# Changing a nanobody against a MarR family regulator

The target is a DNA-binding transcriptional regulator of the MarR family, from Aurantimonadaceae.

Target sequence: MSSSAQQPNISAAASPQSRAFVPSLVNIMKSGRALITLRLAEIGLHSGQDHLLVALDPNGAPQLVSQLAEATGVRASTTSKMLDRLELKGLVTRRSDGPDRRHTMVSLTPEGIALRAEVETLWENVEAYIMRGCADGEEEDVRHAASRLDALMTERLRRLR

The binder is a nanobody, numbered sequentially along its chain rather than by an antibody scheme.

Starting binder: QVQLQESGGGLVQAGGSLRLSCAASGSTEDFLIFGWYRQAPGKEREFVAAIGRGGGTAYADSVKGRFTISRDNAKNTVYLQMNSLKPEDTAVYYCAVGLGWLSSGKYWGQGTQVTVSS

Predicted starting complex, target first:
């Protein structure tokens, strides 16, 4: 990614051609997942398990499965299937007072807490790798833009549900 | 088919230190998580520490600041450095490992005795 050197003249020059917004978002999603997936394989995780692990409380406090589905933006049925896989690995436990899934609580096991910390480190390393391409001071702008995009898109998705 | 070999247990005075080791073999190189657990006579087995393949750790509150878990991925070996030992740390210490992607079980070592005298 080129830095501000692409704008040597700051006078009233014509605005640079902007890239189309939606195609850029699609590429960002694909590239981001690609960068993460290769590293997840090295620690024995499948795509999506990282997001679910990080959404769980880092101290192992119980949470509702419905809250996890909302936090991750994934359907409850998909969340439940992912939790099945994590439970088989000994990374989470679930507690329910019967078949009422609205009250199923889930928490990280101690092993899950360790692996969650590993995922956070993995995410930090991917971030550092991406940010190598930034000019001085550009990192803050990129982080702010990503945060704003996340908030904007999350709100629009909420209105469609 | 996974085998775990613990070593390093023994008798030590309160305030002393021990280092436990556990070497894993008999499987591919997908040893995802190593853990240490302990069981005192008449008590349930309890979690002590765990470490993931990339170095992420978790500790029981009772051992934080005194115990350090580490691993050598090339040797498939996990270590537990136990400092400032107390009589209540007396237990059989077990190594456990969780395997990768589709494995669901844990494999357990036979245990090594740690005895801390007052």
């Amino acid at each position: 990614m080129s830095s501000s050197a692409q704008q040597p003249n700051i006078s009233a020059a014509a605005s640079p051609q902007s890239r189309a917004f939606v195609p850029s978002l699609v590429n960002i999603m694909k590239s981001g997942r690609a960068l993460i997936t290769l590293r997840l394989a090295e620690i024995g995780l499948h795509s999506g398990q990282d997001h679910l692990l990080v959404a769980l409380d880092p101290n192992g406090a119980p949470q509702l499965v419905s809250q996890l589905a909302e936090a991750t933006g994934v359907r409850a049925s998909t969340t439940s299937k992912m939790l099945d896989r994590l439970e088989l690995k000994g990374l989470v436990t679930r507690r329910s007072d019967g078949p009422d899934r609205r009250h199923t609580m889930v928490s990280l096991t101690p092993e899950g807490i360790a692996l969650r910390a590993e995922v956070e480190t993995l995410w930090e390393n991917v971030e550092a790798y991406i940010m190598r391409g930034c000019a001085d001071g550009e990192e803050e702008d990129v982080r702010h833009a990503a945060s704003r995009l996340d908030a904007l898109m999350t709100e629009r998705l909420r209105r469609l549900r | 088919q996974v085998q775990l070999q613990e070593s390093g247990g023994g008798l030590v005075q309160a305030g002393g230190s021990l280092r436990l080791s556990c070497a894993a073999s008999g499987s591919t190189e997908d040893f995802l998580i190593f853990g240490w657990y302990r069981q005192a006579p008449g008590k349930e087995r309890e979690f002590v520490a765990a470490i993931g393949r990339g170095g992420g750790t978790a500790y029981a509150d009772s051992v934080k600041g005194r115990f350090t878990i580490s691993r050598d991925n090339a040797k498939n070996t996990v270590y537990l450095q136990m400092n400032s030992l107390k009589p209540e740390d007396t237990a059989v210490y077990y190594c456990a490992v969780g395997l990768g992607w589709l494995s669901s079980g844990k494999y357990w070592g036979q245990g090594t005795q740690v005895t801390v005298s007052s």

The site centers on the target helix bearing P110, E111, A114, L115 and E118, alongside stretches around E42 to H46 and L88 to K89. All three binder CDRs reach it, as do framework residues Y37 and F47.

Every structure and binding effect here comes from computation, not from laboratory measurement. Each mutant is made from, and compared with, the best design so far, called the baseline.

## I33→V and A58→N

In the binder, I33 (CDR1) rests against target E111 and L115, and A58 (CDR2) against target I113 and A114. Is this pair of changes bad news for binding?

Prediction: No, binding improves, and this mutant becomes the baseline.

Both positions keep their partners, and N58 adds a hydrogen bond to the backbone of target P110. Binder R53 gains target I43, while binder L32 loses target L115. The new bond may explain the gain, but neither change is tested alone.

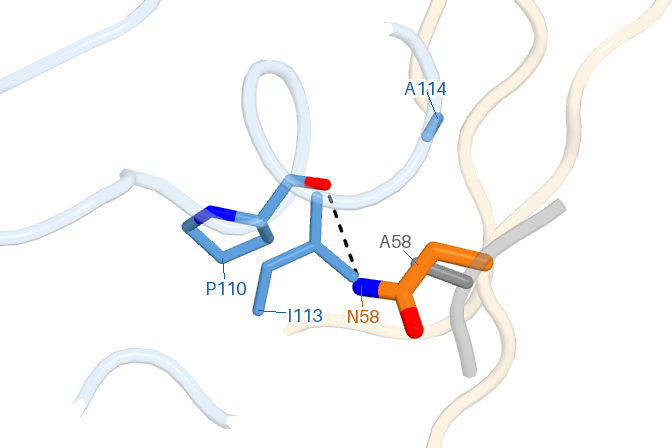
A58→N beside target P110, I113 and A114, with the old side chain gray, the new one orange and target residues blue. Only one of the repeated predictions is pictured each time, with dashes for its possible hydrogen bonds; the text goes by what most predictions agree on, which may be fewer bonds.

## L99→Y

Binder L99, in CDR3, only grazes target K89. Would you keep a tyrosine here or drop it?

Prediction: Drop it; binding suffers badly.

The mutant cannot be placed reliably on the target. The ring may be too bulky or may reshape CDR3, but the contacts don't settle this.

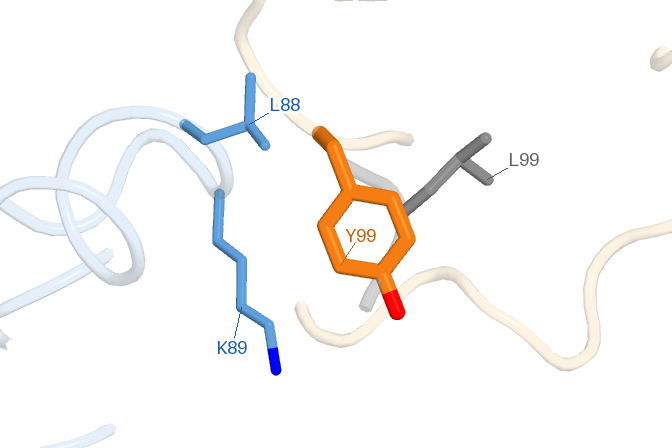
L99→Y with target L88 and K89.

## L32→G, G52→D, G56→S and L99→I

Binder L32 (CDR1) lies against target G44 and K89, and binder L99 brushes that lysine. In CDR2, G52 skims target A114, L115 and E118, while G56 hydrogen-bonds to E118 through its backbone. Could these changes tighten the hold?

Prediction: No, the hold is far looser.

No dependable binding arrangement emerges. Stripping away a leucine side chain and putting an acid near target E118 are both plausible costs, though this mutant cannot separate them from the other changes.

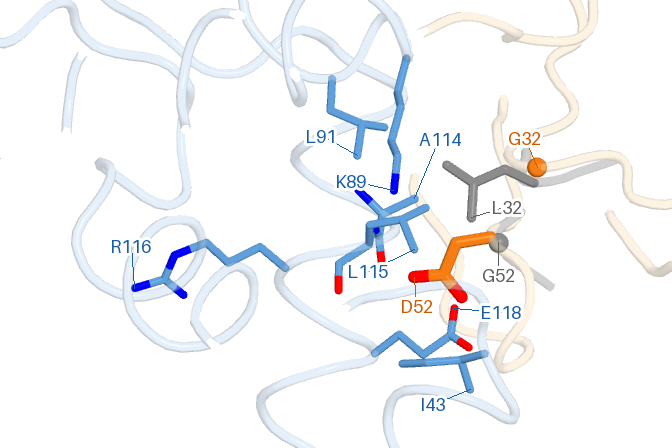
L32→G and G52→D, overlaid on the earlier design's pose, with target I43, K89, L115 and E118 among the residues drawn.

## G52→A and N58→K

Binder G52 lightly contacts target A114, L115 and E118. Binder N58 bonds to the backbone of target P110 and leans on I113 and A114. Would these changes help or hurt?

Prediction: They hurt a great deal.

The model finds no convincing placement. A long, charged lysine may be unable to reproduce the short amide's bond, but either change could be responsible.

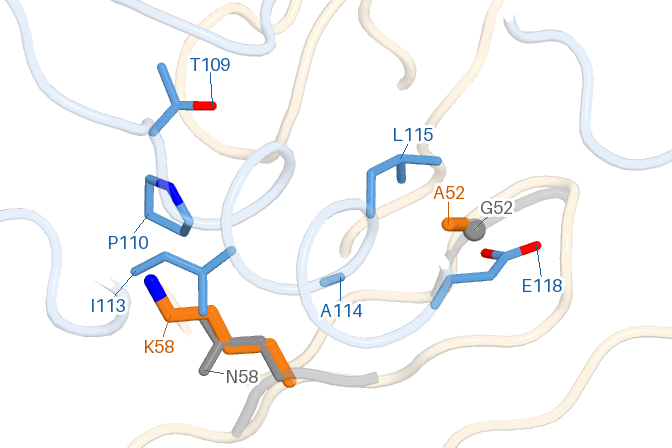
N58→K and G52→A, overlaid on the earlier design's pose, near target P110, I113, A114, L115 and E118.

## L32→I and G105→T

Binder L32 contacts target G44 and K89, and G105 in CDR3 just reaches target L88. Where does this mutant stand against the baseline?

Prediction: Far behind it.

Its position on the target is uncertain. Both new side chains branch at the β-carbon, next to the backbone, which could restrict their loops; the contacts single out neither.

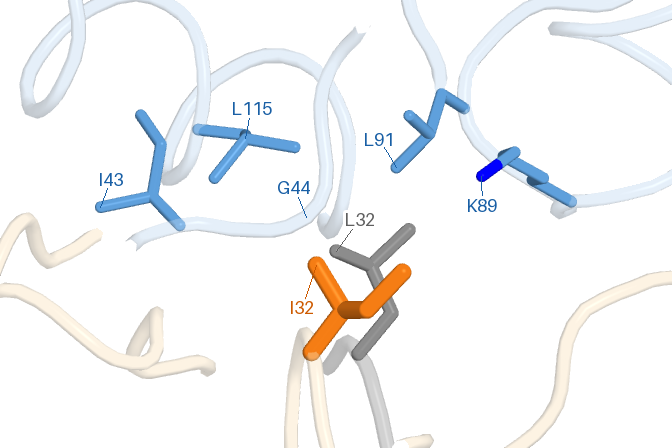
L32→I with target I43, G44, K89, L91 and L115.

## G55→T, G98→I, S103→T and S104→G

Binder G55 (CDR2) makes a backbone hydrogen bond to target E118. In CDR3, G98 has no lasting contact, S103 grazes target L88 and K89, and S104 grazes L88. Is this mutant worth pursuing?

Prediction: Yes, it binds better, and all four changes enter the baseline.

I98 now nestles against target K89, G90 and E111. T55 gives up the bond and only brushes target E118 and T121, T103 has no steady partner, and G104 still skims L88. Binder R53 gains a backbone bond to E118, and binder L32 shifts from target G44 and K89 to L115. Isoleucine plausibly fills space that glycine left empty, though its contribution is not isolated.

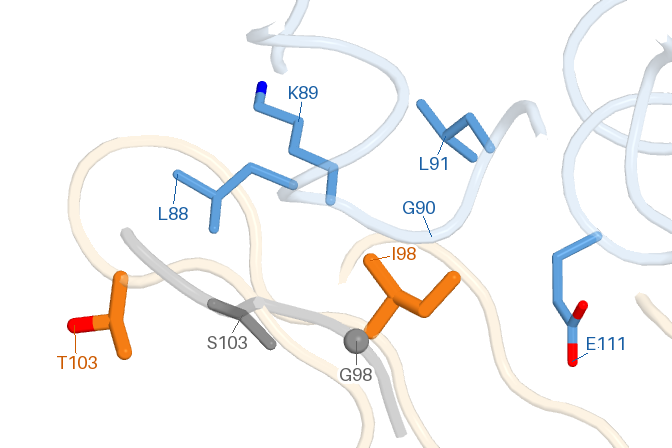
G98→I and S103→T with target L88, K89, G90, L91 and E111.

## G100→D

Binder G100, in CDR3, hydrogen-bonds through its backbone to target K89. Is an aspartate here bad news?

Prediction: Yes, binding suffers, so glycine stays.

The bond disappears, and D100 makes only faint contact with target G44 and K89. Binder Y37 also loses its packing against target E111, and binder W101 against G44. The loop's shape seems to matter more than offering the lysine an opposite charge.

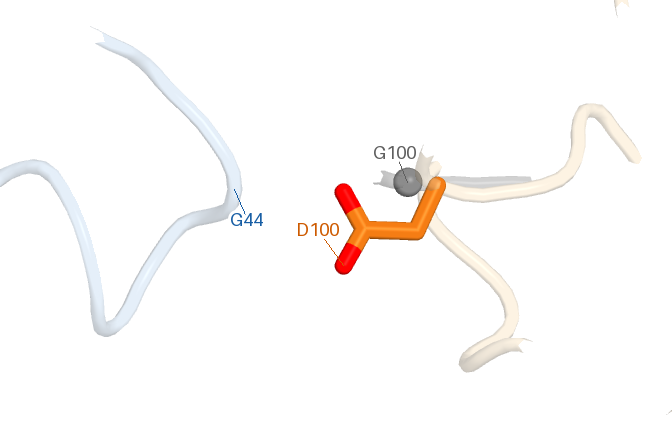
G100→D beside target G44.

## G54→A and N58→R

Binder G54 (CDR2) makes a backbone bond to target E118, while binder N58 engages target P110, I113 and A114. Keep this pair or drop it?

Prediction: Drop it; binding falls sharply.

No trustworthy complex results. Arginine may be too long for the asparagine's niche, or alanine may disturb the turn facing E118.

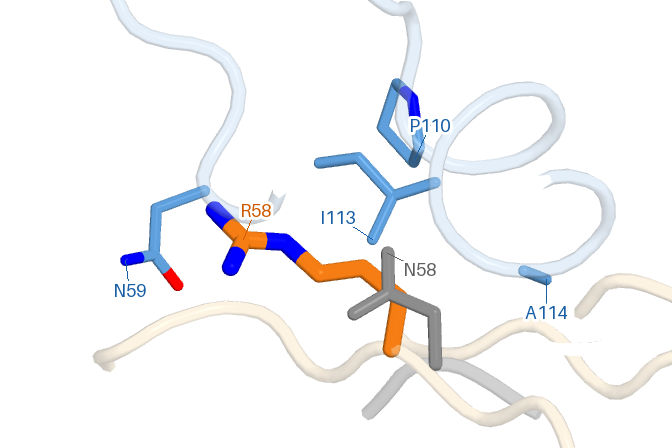
N58→R with target N59, P110, I113 and A114.

## N58→I

Binder N58 combines its bond to the target P110 backbone with packing against I113 and A114. Could isoleucine give a tighter hold?

Prediction: No, a much looser one.

I58 touches target P110 and I113, and binder L32 picks up target I43, but the hydrogen bond and the A114 contact are gone. This fairly nonpolar patch apparently rewards a side chain that can also bond to the backbone.

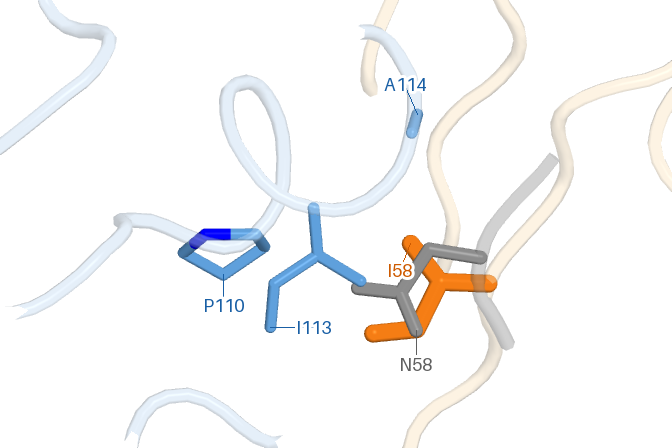
N58→I with target P110, I113 and A114.

## N58→V

Binder N58 again starts out bonded to target P110 and resting on I113 and A114. Would the smaller valine help or hurt?

Prediction: It hurts severely, and asparagine stays.

V58 keeps both packing partners but cannot form the side-chain hydrogen bond. Together with the isoleucine result, this points to the amide's value, although β-branching may also cost something.

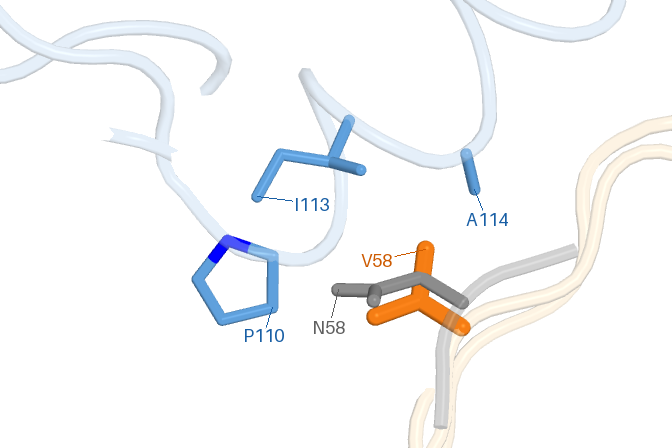
N58→V with target P110, I113 and A114.

## G54→N, G56→I, N58→D and I98→M

In the binder, G54 bonds to target E118, G56 skims target A114, A117 and E118, N58 engages target P110, I113 and A114, and I98 sits against target K89, G90 and E111. How does this mutant compare with the baseline?

Prediction: It trails by a wide margin.

The model cannot settle on a placement. Aspartate resembles asparagine in shape but normally cannot donate a hydrogen bond to a backbone carbonyl, which is one possible cause among four changes.

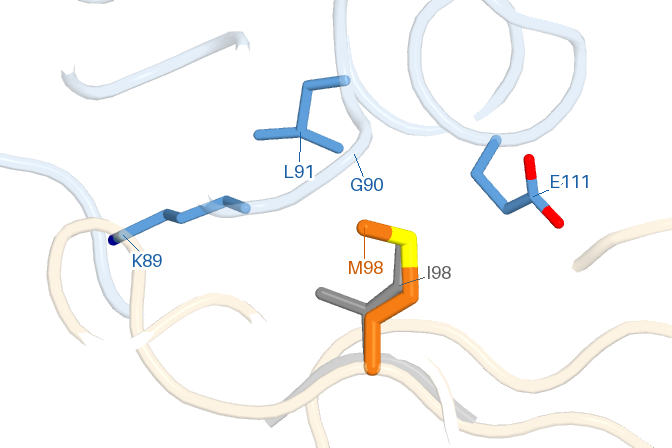
I98→M, overlaid on the earlier design's pose, with target K89, G90, L91 and E111.

## G56→V

Binder G56 lies in light contact with target A114, A117 and E118. Is valine worth pursuing here?

Prediction: No, it binds far worse.

This change alone leaves the binder without a reliable docking position. A β-branched residue probably suits this glycine-rich turn poorly.

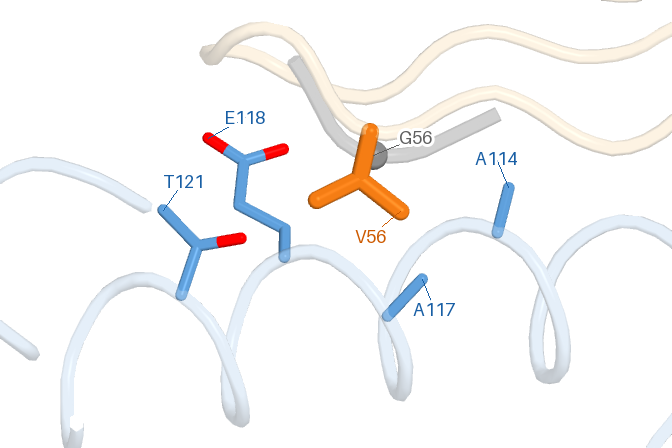
G56→V, overlaid on the earlier design's pose, with target A114, A117, E118 and T121.

## G52→D

Binder G52 just reaches target A114 and E118. Is aspartate, on its own, bad news?

Prediction: Yes, binding suffers heavily.

No credible arrangement is found. The carboxylate would sit in close quarters near target E118, so repulsion and crowding are likely causes.

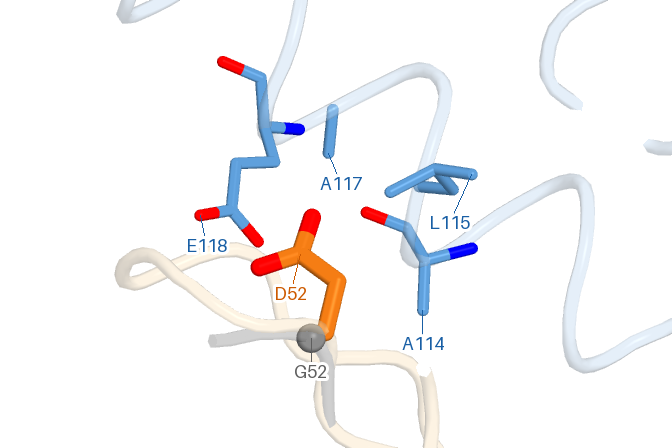
G52→D, overlaid on the earlier design's pose, with target A114, L115, A117 and E118.

## G52→A

Binder G52, lacking a side chain, makes only glancing contact with target A114 and E118. Would you keep an alanine here or drop it?

Prediction: Keep it; binding improves, and this becomes the baseline.

A52 fits against target L115 and E118. Binder T55 and G56 gain backbone bonds to E118, while binder R53 loses its own. An uncharged methyl group seems to fill a small gap and settle the turn. This casts suspicion on N58→K in the earlier pairing, although the baseline differed then.

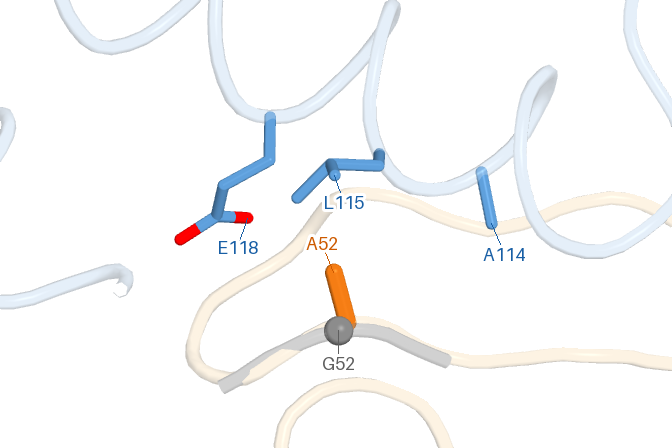
G52→A with target A114, L115 and E118.

## L32→I and G56→K

Binder L32 rests on target L115, and binder G56 makes a backbone bond to target E118. Could these changes strengthen the hold?

Prediction: No, the hold loosens, and the baseline stands.

I32 reaches target I43, G44 and L115. K56 keeps the backbone bond, lies along target A117, E118 and T121, and hydrogen-bonds to T121. Binder N58 loses target A114, but the contacts, mostly gains, don't explain the decline. Position 56 can evidently accommodate an unbranched side chain, with no sign of a net benefit.

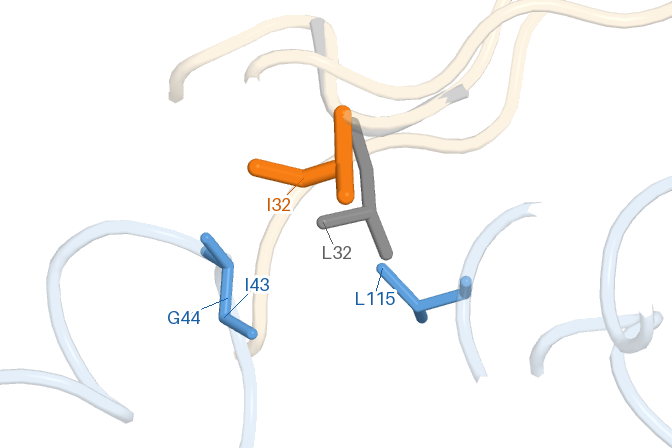
L32→I with target I43, G44 and L115.

## A50→W, T57→Y, N58→F and I98→S

In the binder's CDR2, A50 contacts target E111, T57 brushes target A114 and A117, and N58 engages target P110, I113 and A114. Binder I98 lies against target K89, G90 and E111. Would these changes help or hurt?

Prediction: They hurt greatly, and none is kept.

The binder has no well-defined place on the target. Three aromatic rings may overcrowd the helix face, while serine removes most of the bulk at 98; their separate effects are unknown.

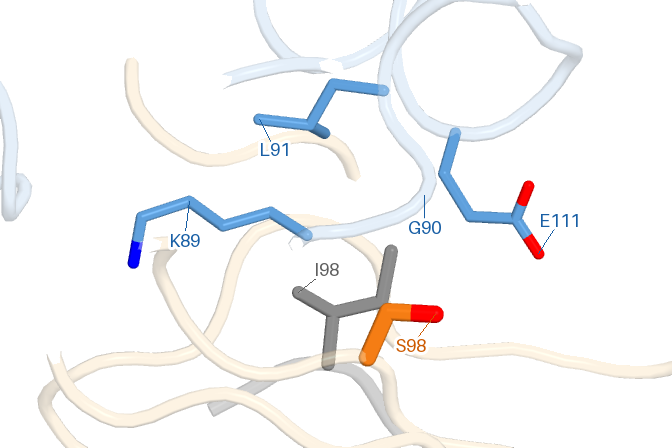
I98→S, overlaid on the earlier design's pose, with target K89, G90, L91 and E111.

## The resulting design

The best design carries I33→V, G52→A, G55→T, A58→N, G98→I, S103→T and S104→G. It is predicted to bind far better than the starting nanobody, with moderate confidence in the modelled interface.

Final binder: QVQLQESGGGLVQAGGSLRLSCAASGSTEDFLVFGWYRQAPGKEREFVAAIARGTGTNYADSVKGRFTISRDNAKNTVYLQMNSLKPEDTAVYYCAVILGWLTGGKYWGQGTQVTVSS

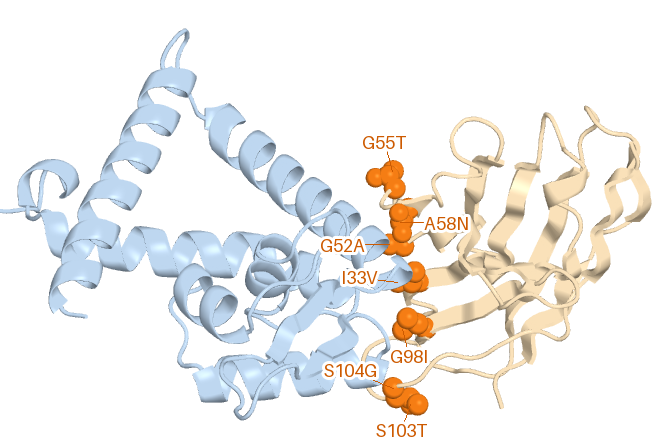
The whole final complex, with the target pale blue, the binder pale orange and side chains that differ from the start as orange spheres.

## What this target wants

The predictions favor a compact CDR2 against the target helix. Alanine at binder position 52 meets target L115 and E118, and the backbone of binder G54, T55 and G56 bonds to E118. Asparagine at 58 supplies a short polar side chain that bonds to the target P110 backbone while touching I113 and A114.

Target E111 is the other hub, taking a hydrogen bond from binder Y37, a salt bridge from binder K106, and packing from binder V33, A50 and I98. Hydrophobic binder residues flank it, with L32 on target L115, F47 on P110 and W101 on A41, G44 and H46. Binder G100 and G105 make backbone bonds to target K89 and L88, respectively. Several of these positions are never varied, so their chemistry is supported by modelled contacts alone.

The predictions disfavor aspartate at binder positions 52 and 100, valine at 56, isoleucine or valine at 58, and tyrosine at 99. Overall, they favor modest nonpolar additions that fill gaps while preserving the hydrogen bond at 58 and the shape of the glycine-rich turns.